Student: The target is an HTH tetR-type domain-containing protein.

Target sequence: MPKLRPETRVERRQLLIDAAWRCAAIRGFRDLTVDDVCAEAGVSKGAFYGYFEHKQDLLLALLDDDSRALDGELDAITASSSSGVERVRRFARAMLVRGDDSARVQVRADLWADLLTEQLVRERLAVATQRRRELVRGWIEEAVASGELVAIPANALASILLALTDGLMLHGALDPSGFRWQNIRRAIDVMLGGIAAG

Starting binder: MDLEDILEELFDEFEEHLEDNPELDKYFGDIDVMQGFFVLFLEDFLDKLFDDDDDDEDDERRRREIYREARDRFRDFYYRLKRRRR

Predicted starting complex, target first:
Amino acid sequence: MPKLRPETRVERRQLLIDAAWRCAAIRGFRDLTVDDVCAEAGVSKGAFYGYFEHKQDLLLALLDDDSRALDGELDAITASSSSGVERVRRFARAMLVRGDDSARVQVRADLWADLLTEQLVRERLAVATQRRRELVRGWIEEAVASGELVAIPANALASILLALTDGLMLHGALDPSGFRWQNIRRAIDVMLGGIAAG
Amino acid sequence: MDLEDILEELFDEFEEHLEDNPELDKYFGDIDVMQGFFVLFLEDFLDKLFDDDDDDEDDERRRREIYREARDRFRDFYYRLKRRRR
């Protein structure tokens, strides 16, 4: 197998990850095979094994890919000139919108259910969740310090917001006809307005 | 306006947004952060396109369709733009 330059190798690895997402959306995570991904990506199995030693390595890469997308959105929110309250509002909106894609939410739920029995996956999810909680906690602390929010336990509120977004994602997938996402967005805006210091 | 016209306008406006905000150039090498900025832009774009009155189920469905299609096309847009900037 010819060696690729680092930037070309990264791009080709991502093409396999993108192909895997498309296959999982059709077949579900449990039925995803290396053969399916190779056919979708238009590559040989030899080329595939140049990036992923086993199917599990691909599955971990899918989890990492989903995490990077969310983390990029949170990094853009952090880098924006928004206040701490506005960052929290943008975070809540971003999480609701991610829950609105029922097909991709279903693939994510299947991925989490299958991968949570794997020790390595649980450890990665725990680290990612803690990092996001610390980021959101920092925004809340900034908003409290600036007088935008009433005094509130910042770590607890961050934990509540993360748990709320997970629950909304799952309930949106379980009962999509019972969810009007614009109304849920509006309700969250009202709740955040209720803890504003004025 | 059909879906393709809306998406073309969206990406043209986002490209103009990047030109008008050169401080974002430092993030251009990180596709994940750039997608984050795109998502923030997309949300504002959709807010202007659809009325804040969100009782209309057809508008809600169309908003979701545009959002999904825009996100699916962002990677191709990013790499085309990256090639042009060389």

All structures and binding outcomes here are computed predictions, not measurements. What does the binder edit D72F do?

Tutor: It gives a predicted gain. Asp72, on binder helix 4, has no lasting partner, whereas Phe72 lies against target Arg22. An aromatic ring can cover an arginine's hydrocarbon stem or flat charged end, which may explain the benefit. This design becomes the reference, the best so far, on which further edits are made.

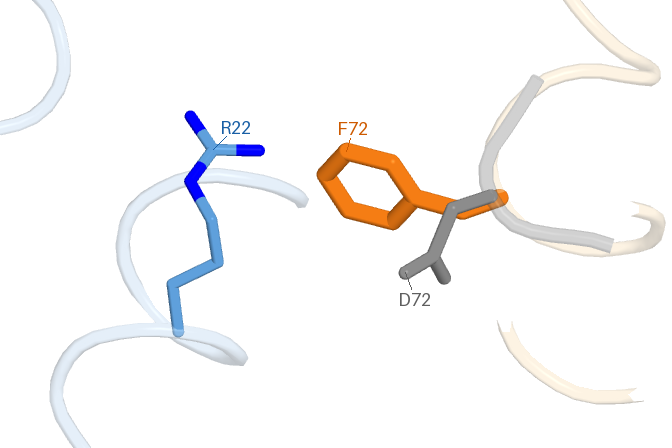
D72F beside target Arg22, with the old side chain gray, the new one orange and target residues blue. Here and below, any dashes link polar atoms that lie close in one sampled model; the text counts only contacts that most of the models share.

Student: What about Y27A, on helix 2?

Tutor: Predicted binding is much weaker, so Tyr27 stays. It only grazes target Ala79, and losing that touch hardly explains so large a drop. Binder Leu40 also loses target Arg90, and binder Glu60 loses target Trp181, so the ring may help maintain the binder's shape or seating.

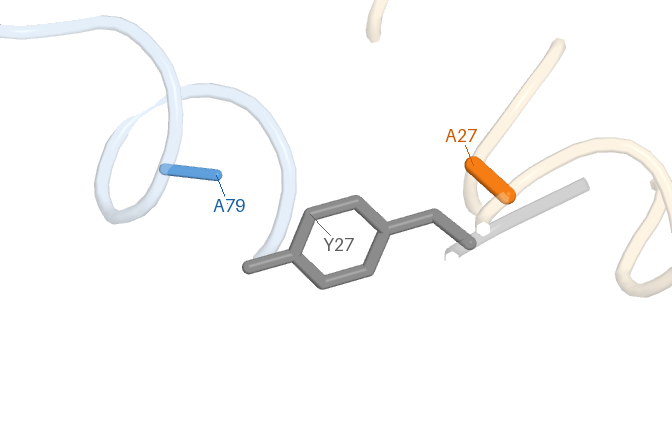
Y27A near target Ala79.

Student: How does D32Y/R75H fare?

Tutor: It is predicted to bind better and becomes the reference. On helix 3, Asp32 forms a salt bridge with target Arg68; Tyr32 instead rests against Arg68 and Ala69 and hydrogen-bonds to target Asp65. On helix 4, His75 replaces Arg75's salt bridge to target Asp18 with hydrogen bonds to both Asp18 and target Gln14. Polar rings may fit these surfaces more closely, but neither edit can be credited alone.

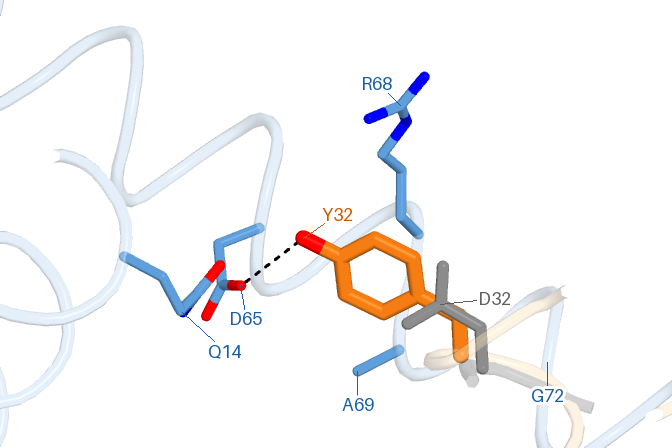
D32Y among target Gln14, Asp65, Arg68, Ala69 and Gly72.

Student: And Q35S/R80V?

Tutor: Predicted binding is about the same, so the reference stands. Ser35 drops Gln35's faint contact with target Ala69. Val80 still meets target Leu4 but lacks Arg80's contact with target Met1 and its hydrogen bond to the backbone of Pro2. Binder Phe11 picks up Met1, which might compensate.

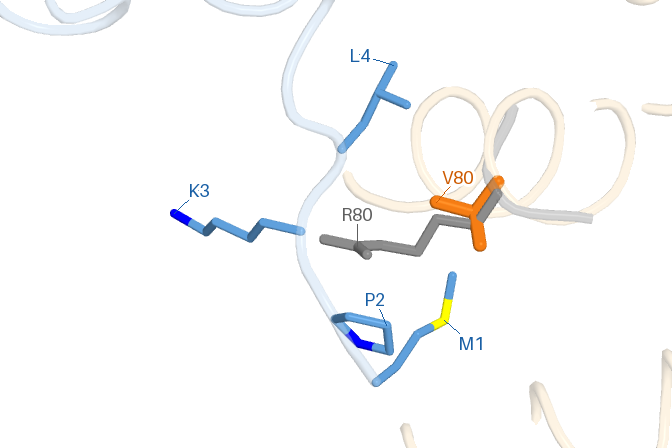
R80V beside target Met1, Pro2, Lys3 and Leu4.

Student: What happens with E43L/R68L/E69H?

Tutor: The calculation shows no clear preference, and the edits are set aside. Leu43 gives up Glu43's salt bridge to target Arg93 while spreading over Arg93, Ala94 and Val97. Leu68 settles against target Asp101, and His69 loses a light touch on target Arg22. Added nonpolar contact may offset the lost charge pair, though the three effects cannot be separated.

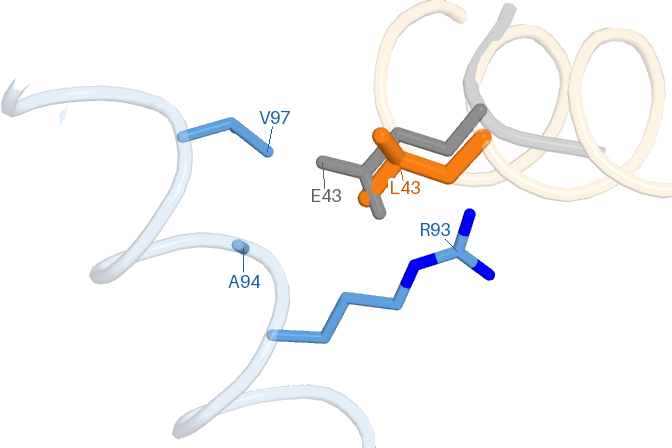
E43L with target Arg93, Ala94 and Val97.

Student: What does a larger ring do, in F72W?

Tutor: It leaves predicted binding essentially unchanged. Phe72 now contacts target Trp21 and Arg22, while Trp72 contacts Arg22 and Ala25. Either ring covers the arginine, so the extra bulk seems to add little. Phe72 is kept.

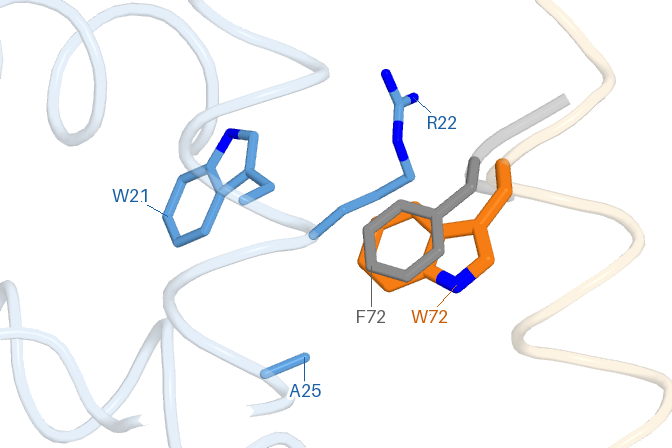
F72W with target Trp21, Arg22 and Ala25.

Student: How about Y27W/F72K/Y79K?

Tutor: That is a large predicted loss, and the reference stays. Lys72 loses the ring's contacts with target Trp21 and Arg22, and Lys79 loses Tyr79's with target Leu4 and Glu11. Trp27 only skims target Ala79, and binder His75 also loosens its hold. Flexible lysines probably replace these rings poorly, especially beside a positive arginine, but any of the edits could contribute.

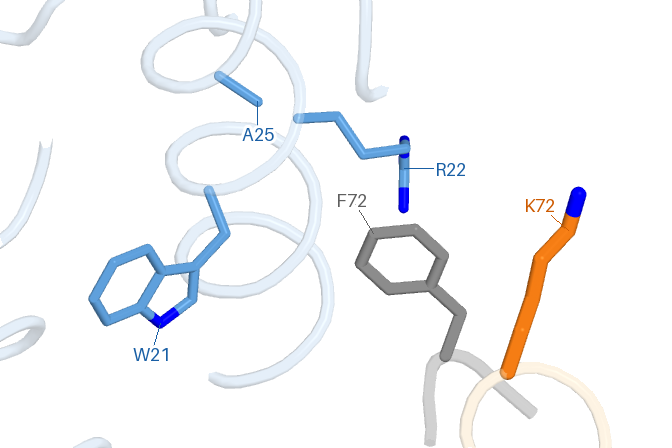
F72K near target Trp21, Arg22 and Ala25.

Student: What is the effect of E60Y?

Tutor: The design is expected to bind about as well as the reference, which keeps Glu60. The glutamate brushes target Gln182, whereas Tyr60 leans on it and hydrogen-bonds to target Asp100. Those new contacts do not explain the level result; extra contact need not bring a gain.

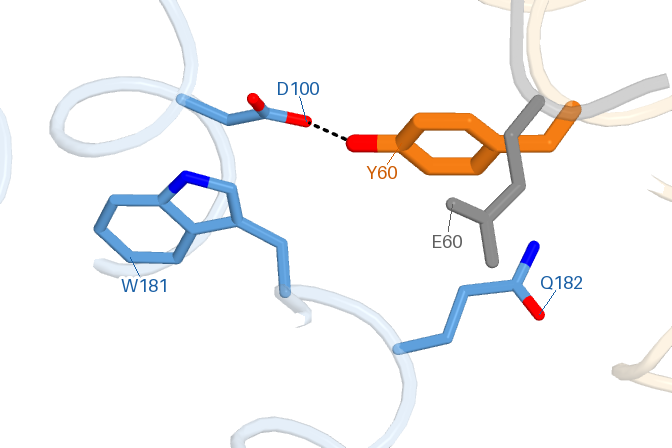
E60Y among target Asp100, Trp181 and Gln182.

Student: And removing a hydroxyl, with Y32F?

Tutor: There is no appreciable predicted change. Phe32 cannot hydrogen-bond to target Asp65, yet it still lies against target Arg68 and Ala69. This single edit suggests that the hydrogen bond is dispensable and that any benefit here comes mainly from the ring. Tyr32 remains.

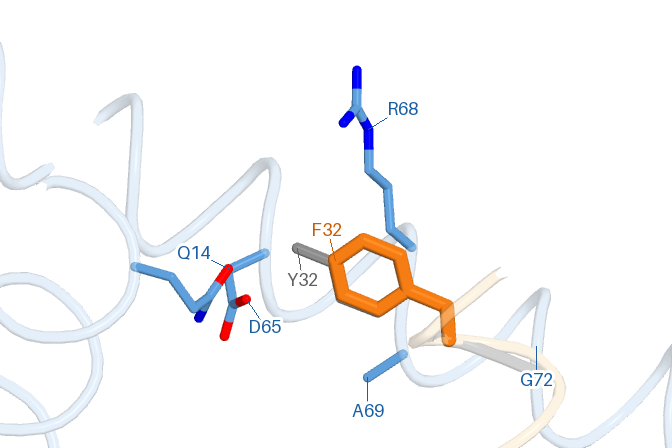
Y32F among target Gln14, Asp65, Arg68, Ala69 and Gly72.

Student: Where does D55L/E69Y/D76E land?

Tutor: About level with the reference in the calculation, so it is not carried forward. Leu55 trades Asp55's salt bridge to target Arg186 for a glancing contact with target Gln182. Tyr69 and Glu76 lose their predecessors' faint contacts with target Arg22 and Leu4, respectively. None of the original interactions appears essential.

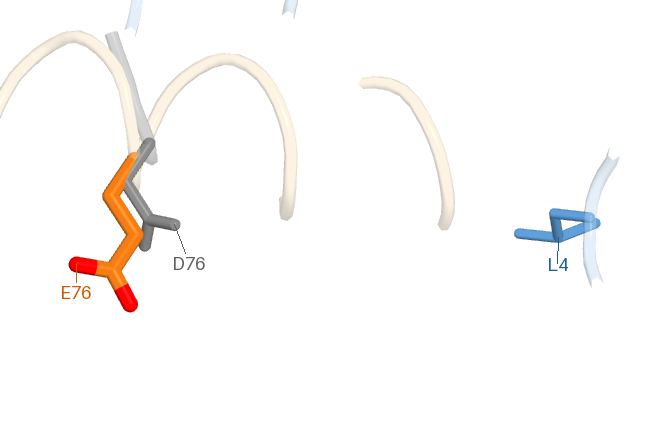
D76E near target Leu4.

Student: What comes of V39L/E43Y/Y79F?

Tutor: Predicted binding is stronger, making this the new reference. Leu39 sits against target Glu73, which Val39 scarcely reaches. Tyr43 covers target Arg93, Ala94 and Val97 and hydrogen-bonds to Glu73, while binder Asp44 takes over the salt bridge to Arg93. Phe79 keeps target Leu4 and Glu11 and adds Gln14.

Leu43 covers much the same patch in an earlier design without a gain, so engaging Glu73 may matter. That is an inference, since none of these edits is isolated.

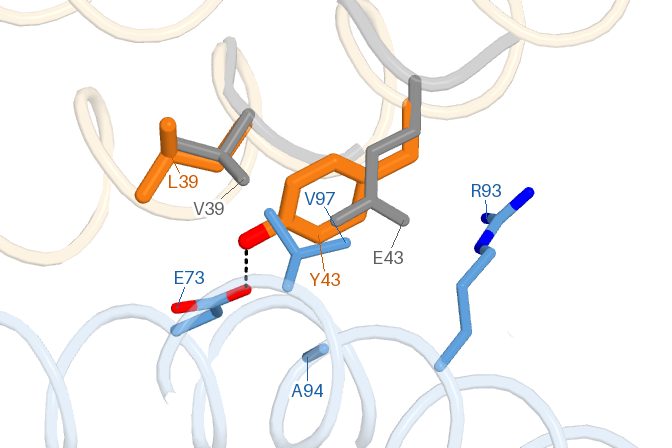
E43Y and V39L with target Glu73, Arg93, Ala94 and Val97.

Student: What does R68L do by itself?

Tutor: It makes little predicted difference, and Arg68 stays. The arginine's hydrogen bond to target Ser102 gives way to a slight leucine contact with target Asp101. Binder Arg64 gains a hydrogen bond to the backbone of target Asp100, so this polar region seems to accept alternative arrangements.

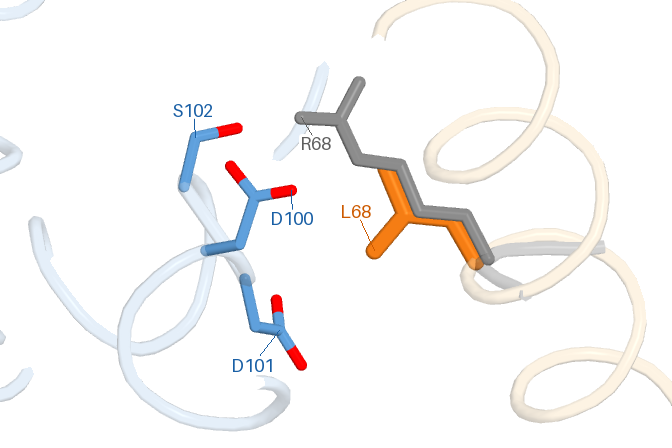
R68L beside target Asp100, Asp101 and Ser102.

Student: And G29D/L46E/R80K?

Tutor: It is neither favored nor disfavored by the calculation, so the reference holds. Position 29 does not engage the target in either form. Glu46 gains a salt bridge to target Arg93 as binder Asp44 loses its own, apparently just exchanging partners. Lys80 preserves Arg80's contacts with target Pro2 and Leu4, but not Met1.

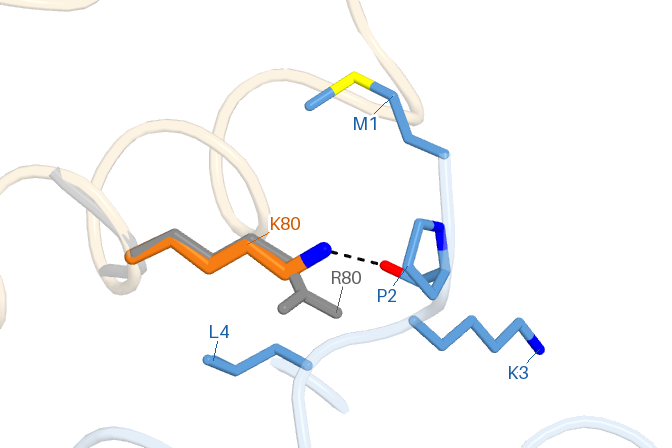
R80K beside target Met1, Pro2, Lys3 and Leu4.

Student: How does D52E/R80K compare?

Tutor: Predicted binding is similar, and neither edit is kept. Binder residue 52 hydrogen-bonds to target Arg186 through its own backbone, which plausibly makes side-chain length unimportant. Lys80 again holds target Pro2 and Leu4, this time meeting Lys3 in place of Met1.

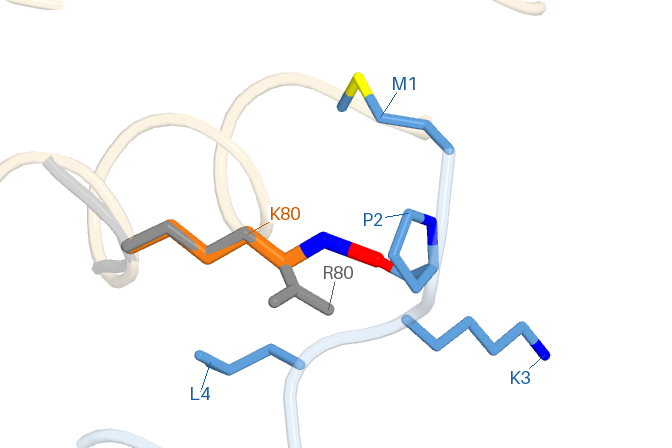
R80K with target residues Met1 through Leu4.

Student: What about R63K?

Tutor: It is expected to be a comparable binder, so Arg63 remains. Arginine lightly touches target Gln182, and lysine lightly touches Trp181 and Gln182. The charge is preserved and the contact stays marginal. Nearby, target Arg180 switches its salt bridge from binder Glu60 to Glu57.

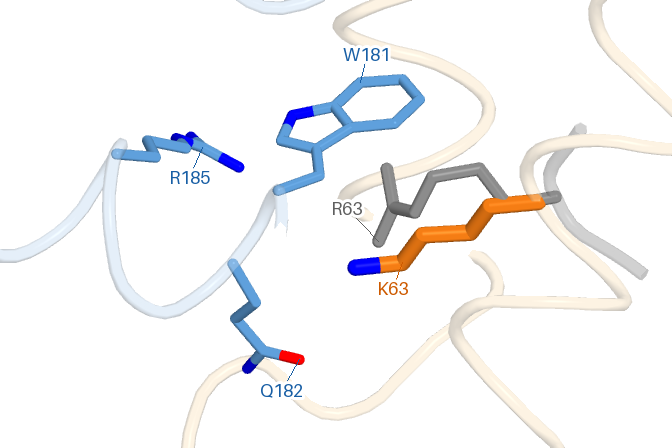
R63K near target Trp181, Gln182 and Arg185.

Student: And reversing that charge, in R63E/R80K?

Tutor: The prediction hardly moves, and the reference is retained. Glu63 forms a salt bridge with target Arg93, but binder Asp44 loses its own, while Lys80 again lets go of target Met1. As with binder Glu46, another acid seems to compete for an arginine that already has partners.

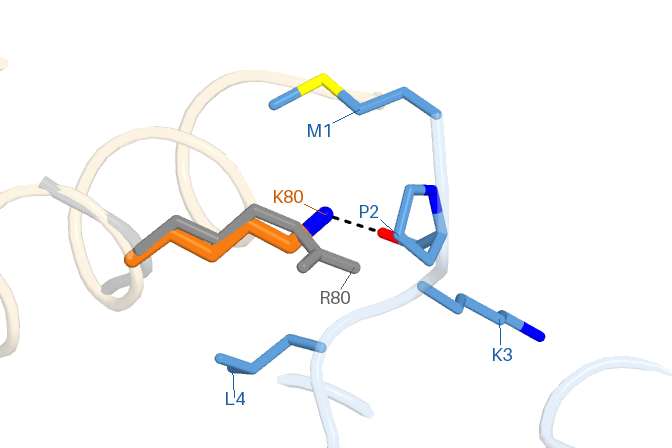
R80K alongside target Met1, Pro2, Lys3 and Leu4.

Student: What does G36K do?

Tutor: It is strongly disfavored by the calculation and is not adopted. Gly36, on helix 3, sits just against target Gly72, Glu73 and Ala76. With lysine there, the binder cannot be placed reliably, so its contacts are unknown. Glycine likely permits a close approach that leaves no room for a long side chain.

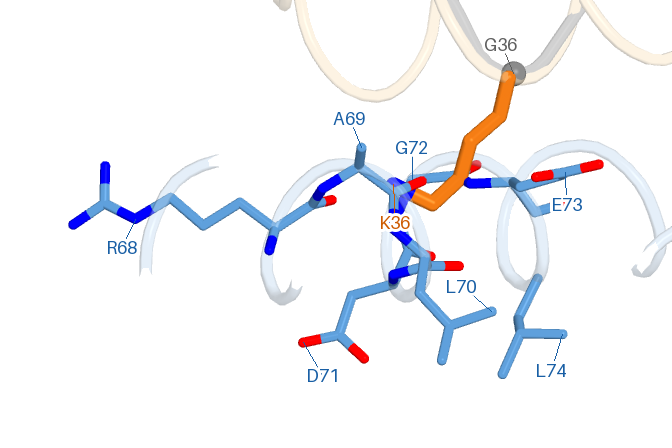
G36K laid onto the earlier design's pose, with target residues Arg68 through Leu74.

Student: Which design is best overall?

Tutor: The one carrying D32Y/V39L/E43Y/D72F/R75H/Y79F. It is predicted to bind far better than the starting binder, and its interface is modelled with confidence.

Its sequence: MDLEDILEELFDEFEEHLEDNPELDKYFGDIYVMQGFFLLFLYDFLDKLFDDDDDDEDDERRRREIYREARFRFHDFYFRLKRRRR

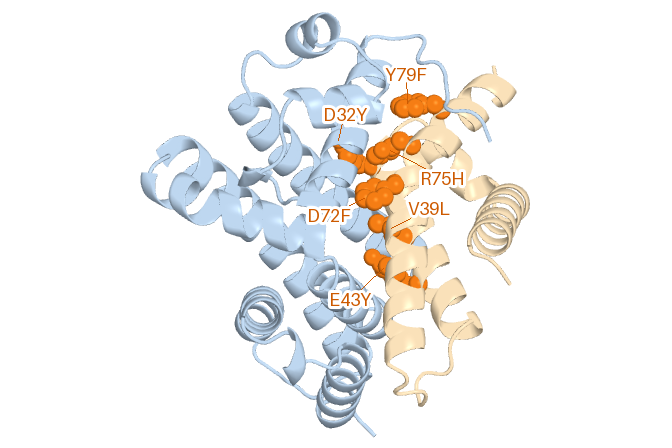
The whole final complex, with the target pale blue, the binder pale orange and side chains that differ from the start as orange spheres.

Student: So what does this target want from a binder?

Tutor: The predictions favor rings and nonpolar side chains along binder helices 3 and 4. On helix 3, that means tyrosine or phenylalanine at 32 against target Arg68 and Ala69, Leu39 and Tyr43 around target Glu73 and the Arg93 to Val97 patch, and Phe37 and Leu40 over target Ala76. On helix 4, it means an aromatic at 72 against target Arg22, His75 bonding to target Gln14 and Asp18, and a ring at 79 against target Leu4 and Glu11. Only D72F shows a gain in isolation; the other retained edits are supported as groups.

Charged residues complete the modelled interface: binder Asp44, Asp47, Asp53 and Glu60 pair with target arginines, and binder Arg64, Arg83 and Arg86 with target acids. Further acids near target Arg93 bring no predicted gain, and the substitutions tried at binder positions 60, 63, 68 and 80 change little.

The predictions favor keeping Gly36 and Tyr27, and argue against a long side chain at 36, alanine at 27, and the combination of lysines at 72 and 79 with Trp27.